User: What chemical problem does a nanobody face on this ArnR1-like winged helix-turn-helix protein from the TACK group of archaea?

Expert: The site is largely helical, with aromatic and aliphatic side chains lying among lysines and arginines. A binder has to cover the greasy surface while accommodating the charges around it. The binding effects described here may be plausible, but they and the structures are computed, not measured.

User: These are the sequences, with the nanobody numbered sequentially rather than by an antibody scheme.

Target: MTHEYRDRIYIRKDIILKLTEVGELNQTKLLSYCGLNIVKHKEILDDLEAKGFIEKFAEEWGSKSVTKYRVTEKGRQFSKMILEPYEEMFPRRGNKVS

Starting nanobody: QVQLQESGGGLVQAGGSLRLSCAASGRTFGIIMMGWYRQAPGKERELVATIFSDGVPYYADSVRGRFTIARDNAKNTVYLQMNSLNPEDTAVYYCNATVFLGGGGVLKDYWGQGTQVTVSS

Structure prediction before any mutation:
């Protein structure tokens, strides 16, 4: 229970940070960059969108439309106020470069 | 836990104004964000406006410039001033509070019962 919730909060942070770093990503690239699985983690993406932390938009690619994600100003605020302080207090499996 | 009590909905003519209120009670100390969502018949619930505990507001594009959200932290109450209403604003408006349980890293949402806003032409 507690470990599952911690994993989900770190996943939220990873999604928001990756979109902040890259700008915008389609779902496949976003999931790949964050090490995520659509079946397991779709609800997390849906929740972030429902709360307005990320937004979906369509980008036209010739005759096809591709769904992409980007972070909102609200999402950046949430990361700064909540997610960054949480990981400082409860680092996941040790820092990569520290 | 957290209970949310909404008030201020009703019937108003296009161009009119309404002010919604939502008071939070119970274990309110962990609330990081409060706000308003709305759901029109046959549509999904959508974000209208939210405000972080530090007072920073956020608005959906459809209401920016017409709606103002404000928070009274002492009363754990959020207000939505809705001006220049049009029929497309007709919906059930739901108050939301998001609580962050820091020790477990958990986000939990609490919802009010909803208040009907009807804008007639």
């Amino acid at each position: 229970m507690t470990h599952e919730y911690r994993d989900r909060i770190y996943i939220r942070k990873d999604i928001i940070l990756k979109l902040t770093e890259v700008g915008e990503l389609n779902q496949t690239k976003l999931l790949s960059y964050c090490g995520l699985n659509i079946v397991k983690h779709k609800e997390i993406l849906d929740d972030l969108e429902a709360k307005g932390f990320i937004e979906k938009f369509a980008e036209e690619w010739g005759s096809k439309s591709v769904t992409k994600y980007r972070v909102t100003e609200k999402g950046r605020q949430f990361s700064k106020m909540i997610l960054e302080p949480y990981e400082e207090m409860f680092p996941r499996r040790g820092n990569k470069v520290s | 836990q957290v209970q949310l009590q909404e008030s201020g909905g009703g019937l108003v003519q296009a161009g009119g104004s309404l002010r919604l209120s939502c008071a939070a009670s119970g274990r309110t100390f962990g609330i990081i964000m409060m706000g308003w969502y709305r759901q029109a018949p046959g549509k999904e619930r959508e974000l209208v406006a939210t405000i972080f505990s530090d007072g920073v507001p956020y608005y959906a594009d459809s209401v920016r410039g017409r709606f103002t959200i404000a928070r009274d932290n002492a009363k754990n109450t959020v207000y939505l001033q809705m001006n220049s209403l049009n029929p497309e604003d007709t919906a059930v408006y739901y108050c939301n509070a998001t609580v962050f349980l820091g020790g477990g890293g958990v986000l939990k949402d609490y919802w009010g019962q909803g208040t009907q806003v009807t804008v007639s032409s």

How do they meet?

Expert: The nanobody's I32, F52, F100 and L107 cover a hydrophobic patch formed by target I9, F78, M81, I82 and Y86. Its Y37 hydrogen bonds to the backbone of target A50, and its D109 forms a salt bridge with target K51 while sitting near the like charge of target D47. This is the first working design. Every mutation is in the nanobody, and each mutant is compared with the current working design.

User: What does M33I+T98D+F100V do?

Expert: It ranks far lower, with no reliable bound structure. Originally, M33 in CDR1 rests against target F53 and K74. In CDR3, T98 grazes target K51, and F100 lies on target I9, I82 and Y86. Valine probably cannot fill the ring's space, but the three mutations share the blame.

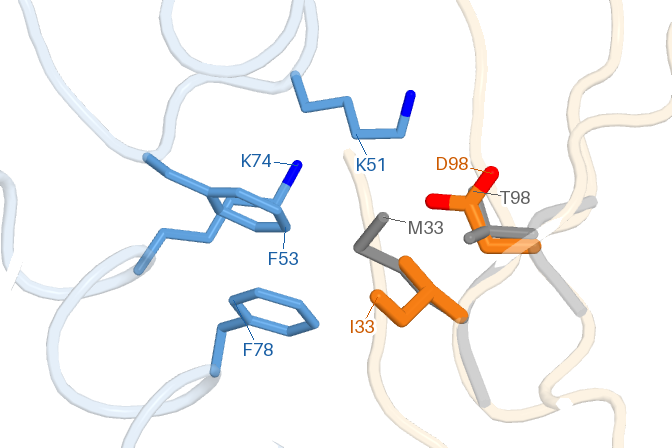
M33I and T98D laid onto the earlier pose near target K51, F53, K74 and F78, with old side chains gray, new ones orange and target residues blue. These views use one predicted model apiece and draw its polar contacts as dashes; the text counts only contacts that most of the models share.

User: And M33S+F100K+L107V?

Expert: Predicted binding is much weaker, and the model cannot place the nanobody with confidence. Two hydrophobic side chains shrink, including L107 in CDR3, which meets target I9, R12 and F78, and a charge replaces the F100 ring. Any of these could leave the patch poorly covered.

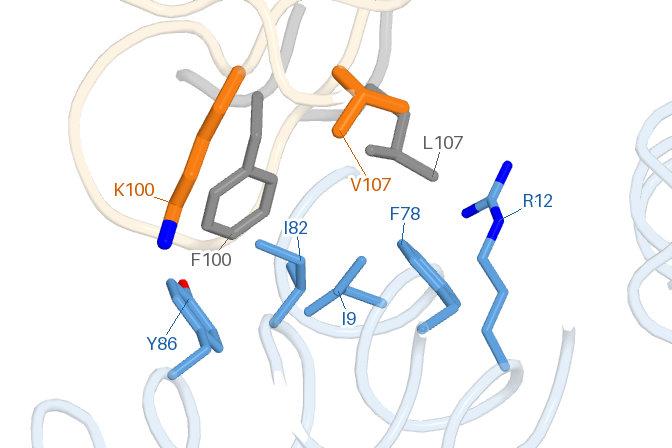
L107V and F100K laid onto the earlier pose, beside target I9, R12, F78, I82 and Y86.

User: What about F52M alone?

Expert: This mutation is predicted to be harmful. F52 in CDR2 nestles among target K74, Q77, F78 and M81, whereas the methionine mutant has no dependable pose. Methionine is hydrophobic too, so the ring's flat, rigid shape seems to matter.

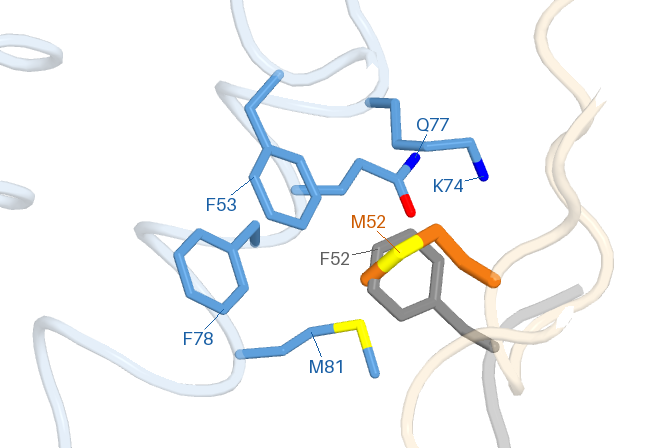
F52M among target F53, K74, Q77, F78 and M81.

User: How does V106Y fare?

Expert: It ranks lower. V106 in CDR3 leans on target Y5. A tyrosine could in principle stack there, but no convincing complex emerges, perhaps because the loop has little room for a larger side chain.

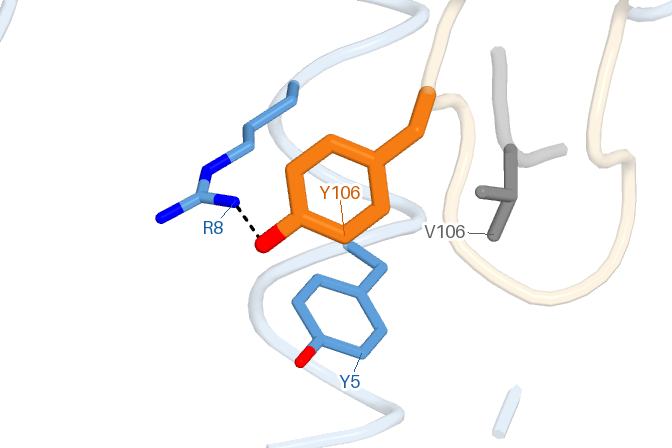
V106Y near target Y5 and R8.

User: What happens with T98N?

Expert: Predicted binding weakens, and the pose becomes uncertain. T98 only brushes target K51, so the contacts explain little. Threonine's branched side chain suits an extended backbone better than asparagine does, and it may help support the base of CDR3.

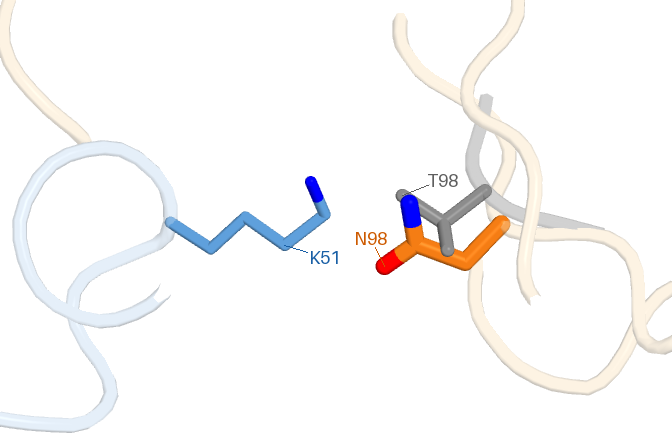
T98N beside target K51.

User: And F100Y?

Expert: The mutant ranks far lower, without a trustworthy pose. The only addition is a hydroxyl on the ring that sits against target I9, I82 and Y86. That suggests a snug, nonpolar spot with no room or partner for a polar tip. It also fits the losses in the mutants carrying valine or lysine here.

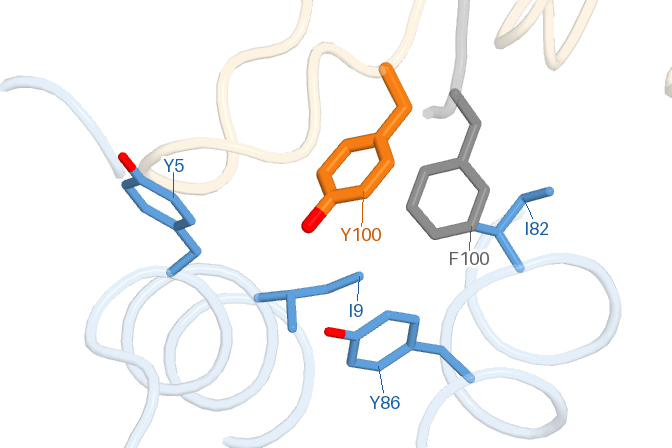
F100Y with target Y5, I9, I82 and Y86.

User: What comes of T50S+G103I+G104R?

Expert: The combination is predicted to be helpful and becomes the working design. In CDR2, S50 keeps threonine's hydrogen bond to target K74 but gives up the nonpolar contact. In CDR3, G103 merely skims target R6 and F90, while I103 makes a backbone hydrogen bond to R6. R104, like the glycine before it, only grazes target T2, Y5, R6 and Y86. Replacing two glycines may steady the loop, though no single mutation can take the credit.

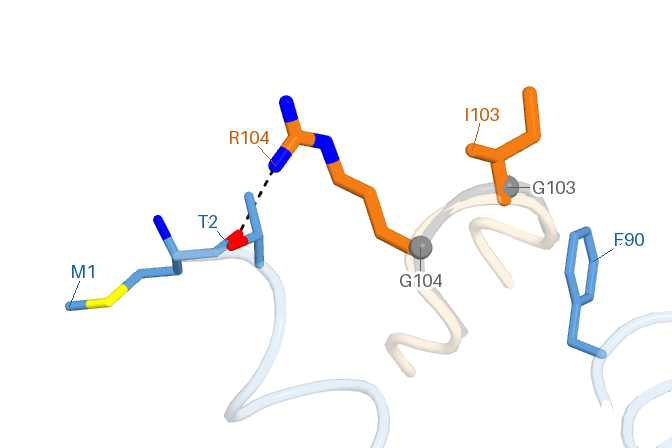
G103I and G104R near target M1, T2 and F90.

User: What about G105Y?

Expert: Predicted binding is far weaker. G105 in CDR3 lies lightly against target Y5, I9 and Y86, and with tyrosine the binding mode is unresolved. The loop may pass too close to the target for a ring, or need a backbone turn that glycine makes easily.

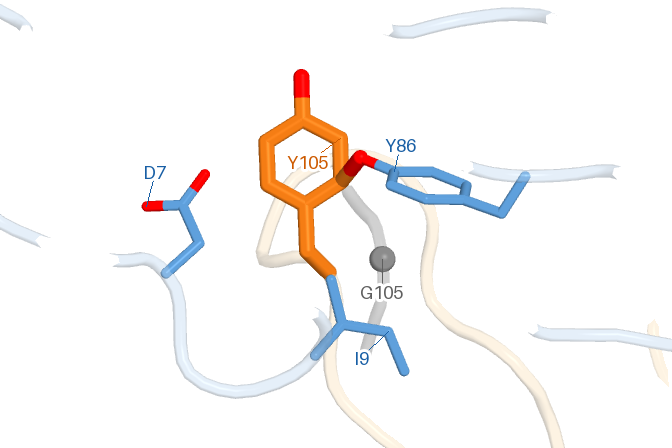
G105Y near target D7, I9 and Y86.

User: How about R104G+L107V?

Expert: The pair ranks much lower and yields no credible complex. R104 has only glancing contacts, while L107 now rests on target R12 and F78. Valine may be too short to reach them, and glycine may loosen the loop, but the effects cannot be separated.

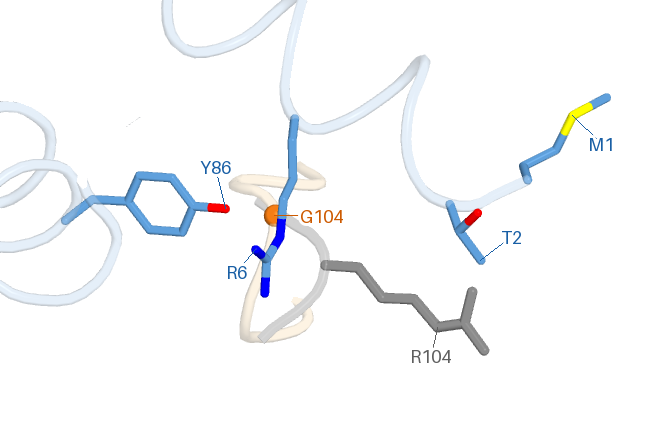
R104G laid onto the earlier pose, with target M1, T2, R6 and Y86.

User: What does G102K do?

Expert: Predicted binding is stronger, so K102 joins the working design. The glycine in CDR3 hardly reaches target Y86 and F90, whereas lysine settles against Y86. Its hydrocarbon stem can plausibly cover the ring while its charge stays in water. In this design, the nanobody's R104 also rests against target Y5.

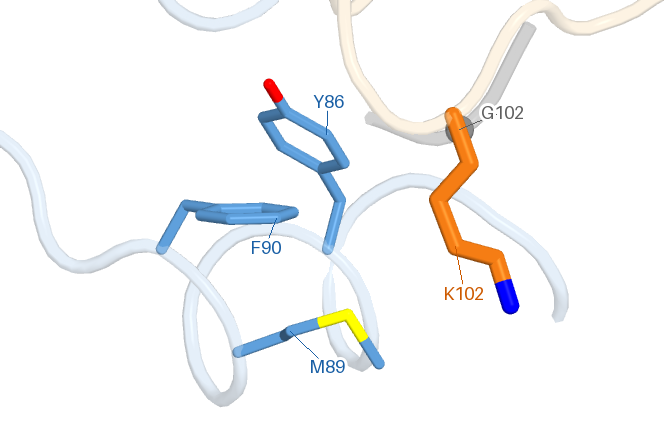
G102K beside target Y86, M89 and F90.

User: And T98V+I103Q?

Expert: Together they are predicted to be harmless but bring no gain, so the working design stays. V98, branched like threonine, makes fuller contact with target K51. Q103 has no lasting contact in place of the backbone bond to target R6, and R104 slips off target Y5. The gains and losses may offset each other.

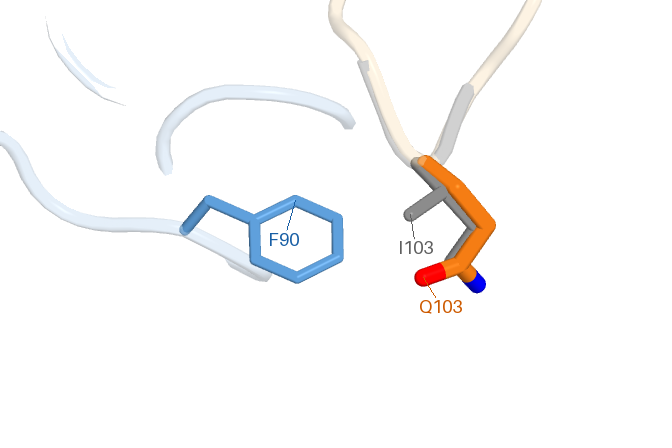
I103Q near target F90.

User: What is the result of F52I+R104S?

Expert: It ranks far lower. I52 still meets target Q77, F78 and M81 and adds I82, but loses K74. S104 makes no stable contact where arginine lies against target Y5. Either mutation could be responsible, although the earlier F52M result also points to a preference for the ring.

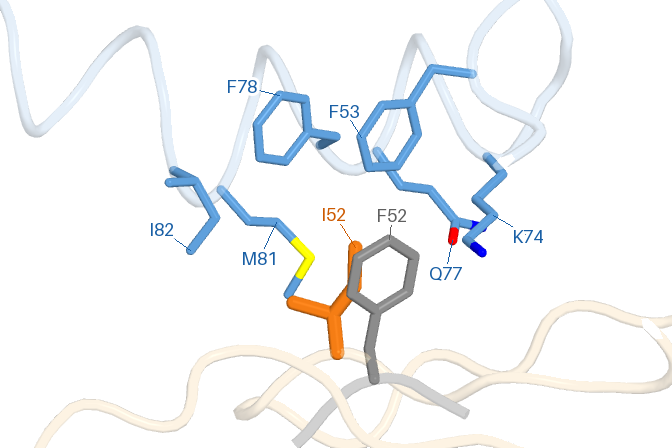
F52I among target F53, K74, Q77, F78, M81 and I82.

User: What about I32L+F52P+L107W?

Expert: These are predicted to be very harmful, leaving no well-defined complex. All three original residues touch target F78, and I32 in CDR1 also meets target I82. Changing a branch point, removing an aromatic ring and adding a bulky indole probably spoils the fit around F78, with each share unknown.

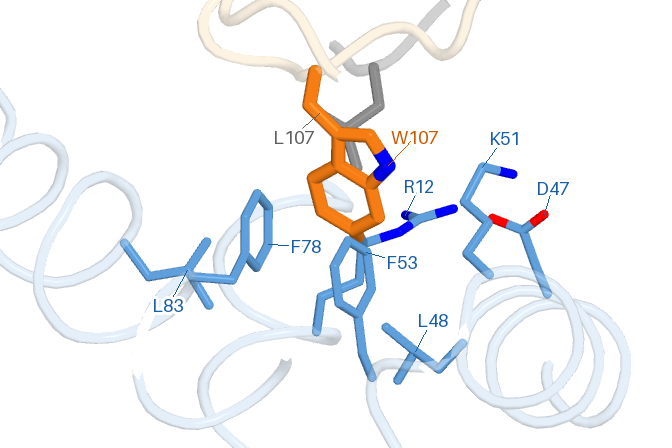
L107W with target R12, D47, L48, K51, F53, F78 and L83.

User: How does Y58R fare?

Expert: Predicted binding drops sharply. Y58, at the end of CDR2, lies against target K74, and the arginine mutant has no reliable placement. One possible reason is that it brings a positive charge up to that lysine.

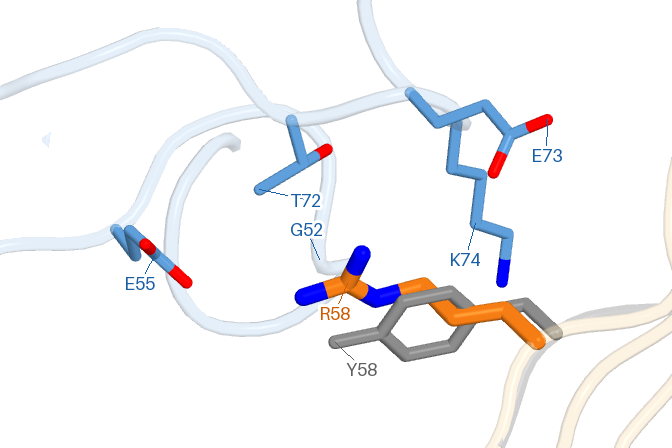
Y58R near target G52, E55, T72, E73 and K74.

User: And L107I?

Expert: The ranking is about the same, and leucine is kept. Isoleucine preserves the contacts with target R12 and F78 and adds I9, while R104 loses its hold on target Y5. An aliphatic side chain of this size seems to suit the spot with either branching.

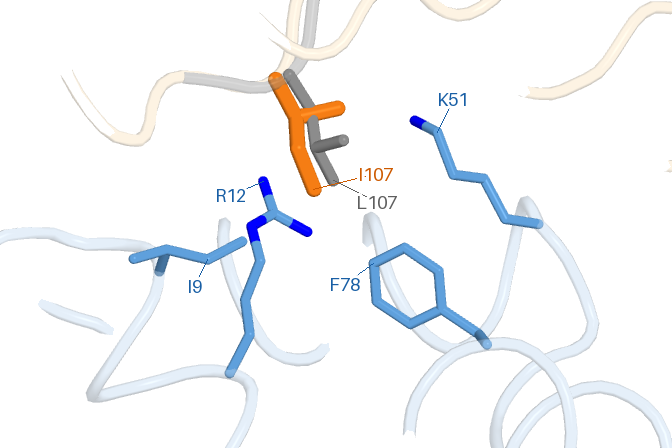
L107I beside target I9, R12, K51 and F78.

User: What happens with D54S+T98S+I103L?

Expert: Predicted binding is essentially unchanged, and none is carried forward. In CDR2, S54 keeps aspartate's contact with target M81 but not its hydrogen bond to target Q77. S98 brushes target K51 as threonine does, and L103 retains the backbone bond to target R6. Elsewhere, L107 loses target R12. The bond to Q77 appears dispensable in this combination.

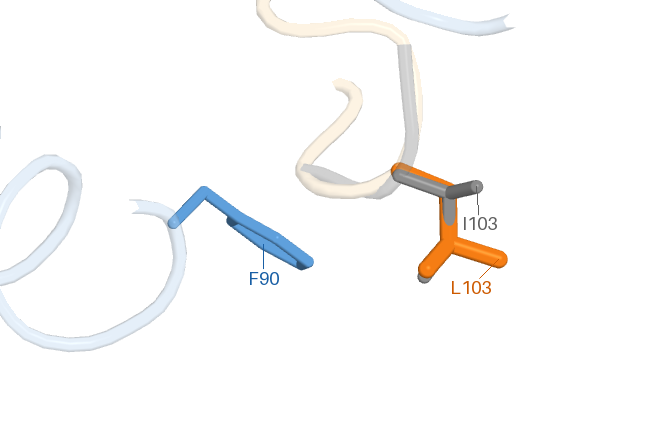
I103L near target F90.

User: What does M33I do by itself?

Expert: It ranks lower. Isoleucine touches target F53 and K74 just as methionine does, so the contact partners do not explain the loss. A flexible, unbranched chain may simply fit between them better.

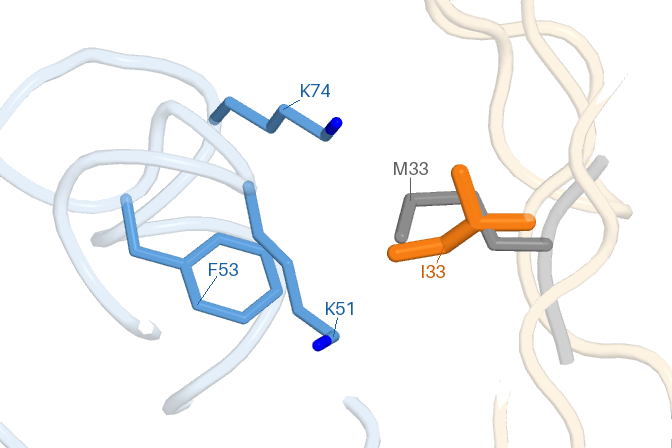
M33I with target K51, F53 and K74.

User: And D54N+Y58P?

Expert: This pair is predicted to be helpful and enters the working design, although both positions lose contact. N54 gives up the hydrogen bond to target Q77 and only skims M81, and P58 no longer holds target K74. Elsewhere, F52 gains target F53, T98 closes on target K51, and M33 leaves target K74. The hydrogen bond between S50 and K74 becomes a backbone one.

CDR2 may be settling into a better position, though neither mutation is isolated. Since tyrosine can go here, the Y58R loss more likely reflects the arginine than the missing ring.

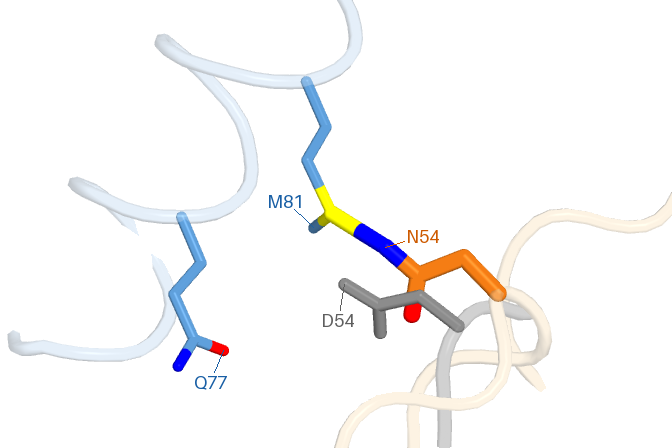
D54N beside target Q77 and M81.

User: Which design ranks highest overall?

Expert: The one carrying T50S+D54N+Y58P+G102K+G103I+G104R. It ranks far above the start and has a confidently predicted interface. The earlier contacts of K102 and I103 are not among its main ones, so their role there is uncertain.

Final nanobody: QVQLQESGGGLVQAGGSLRLSCAASGRTFGIIMMGWYRQAPGKERELVASIFSNGVPPYADSVRGRFTIARDNAKNTVYLQMNSLNPEDTAVYYCNATVFLKIRGVLKDYWGQGTQVTVSS

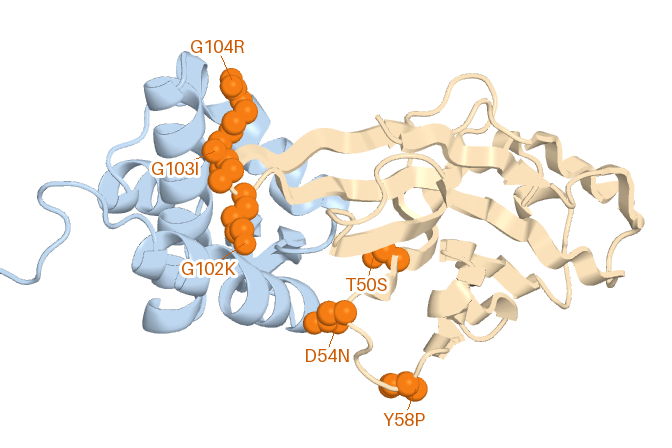
The final complex, with the target pale blue, the nanobody pale orange and side chains that differ from the start shown as orange spheres.

User: So what does this target want from a binder?

Expert: The predictions favor a closely fitted hydrophobic center. That means phenylalanine at nanobody position 100 against target I9, I82 and Y86, and another at 52 against target F78, M81 and their neighbors. Around these, they favor leucine or isoleucine at 107, methionine at 33 by target F53, and a compact valine at 106 by target Y5. I32 also covers target F78 and I82, while Y37 and D109 supply polar links to target A50 and K51, though none of these three is tested alone.

The edges allow more change. Lysine at 102 is favored, as are two combinations: serine at 50 with isoleucine at 103 and arginine at 104, and asparagine at 54 with proline at 58. Position 98 accepts threonine, or valine or serine alongside other mutations.

The predictions argue against a hydroxyl on the ring at 100, non-aromatic replacements at 52, tyrosine at 105 or 106, isoleucine at 33, asparagine at 98, and arginine at 58 beside target K74. In the center, being hydrophobic appears insufficient unless the shape also fits.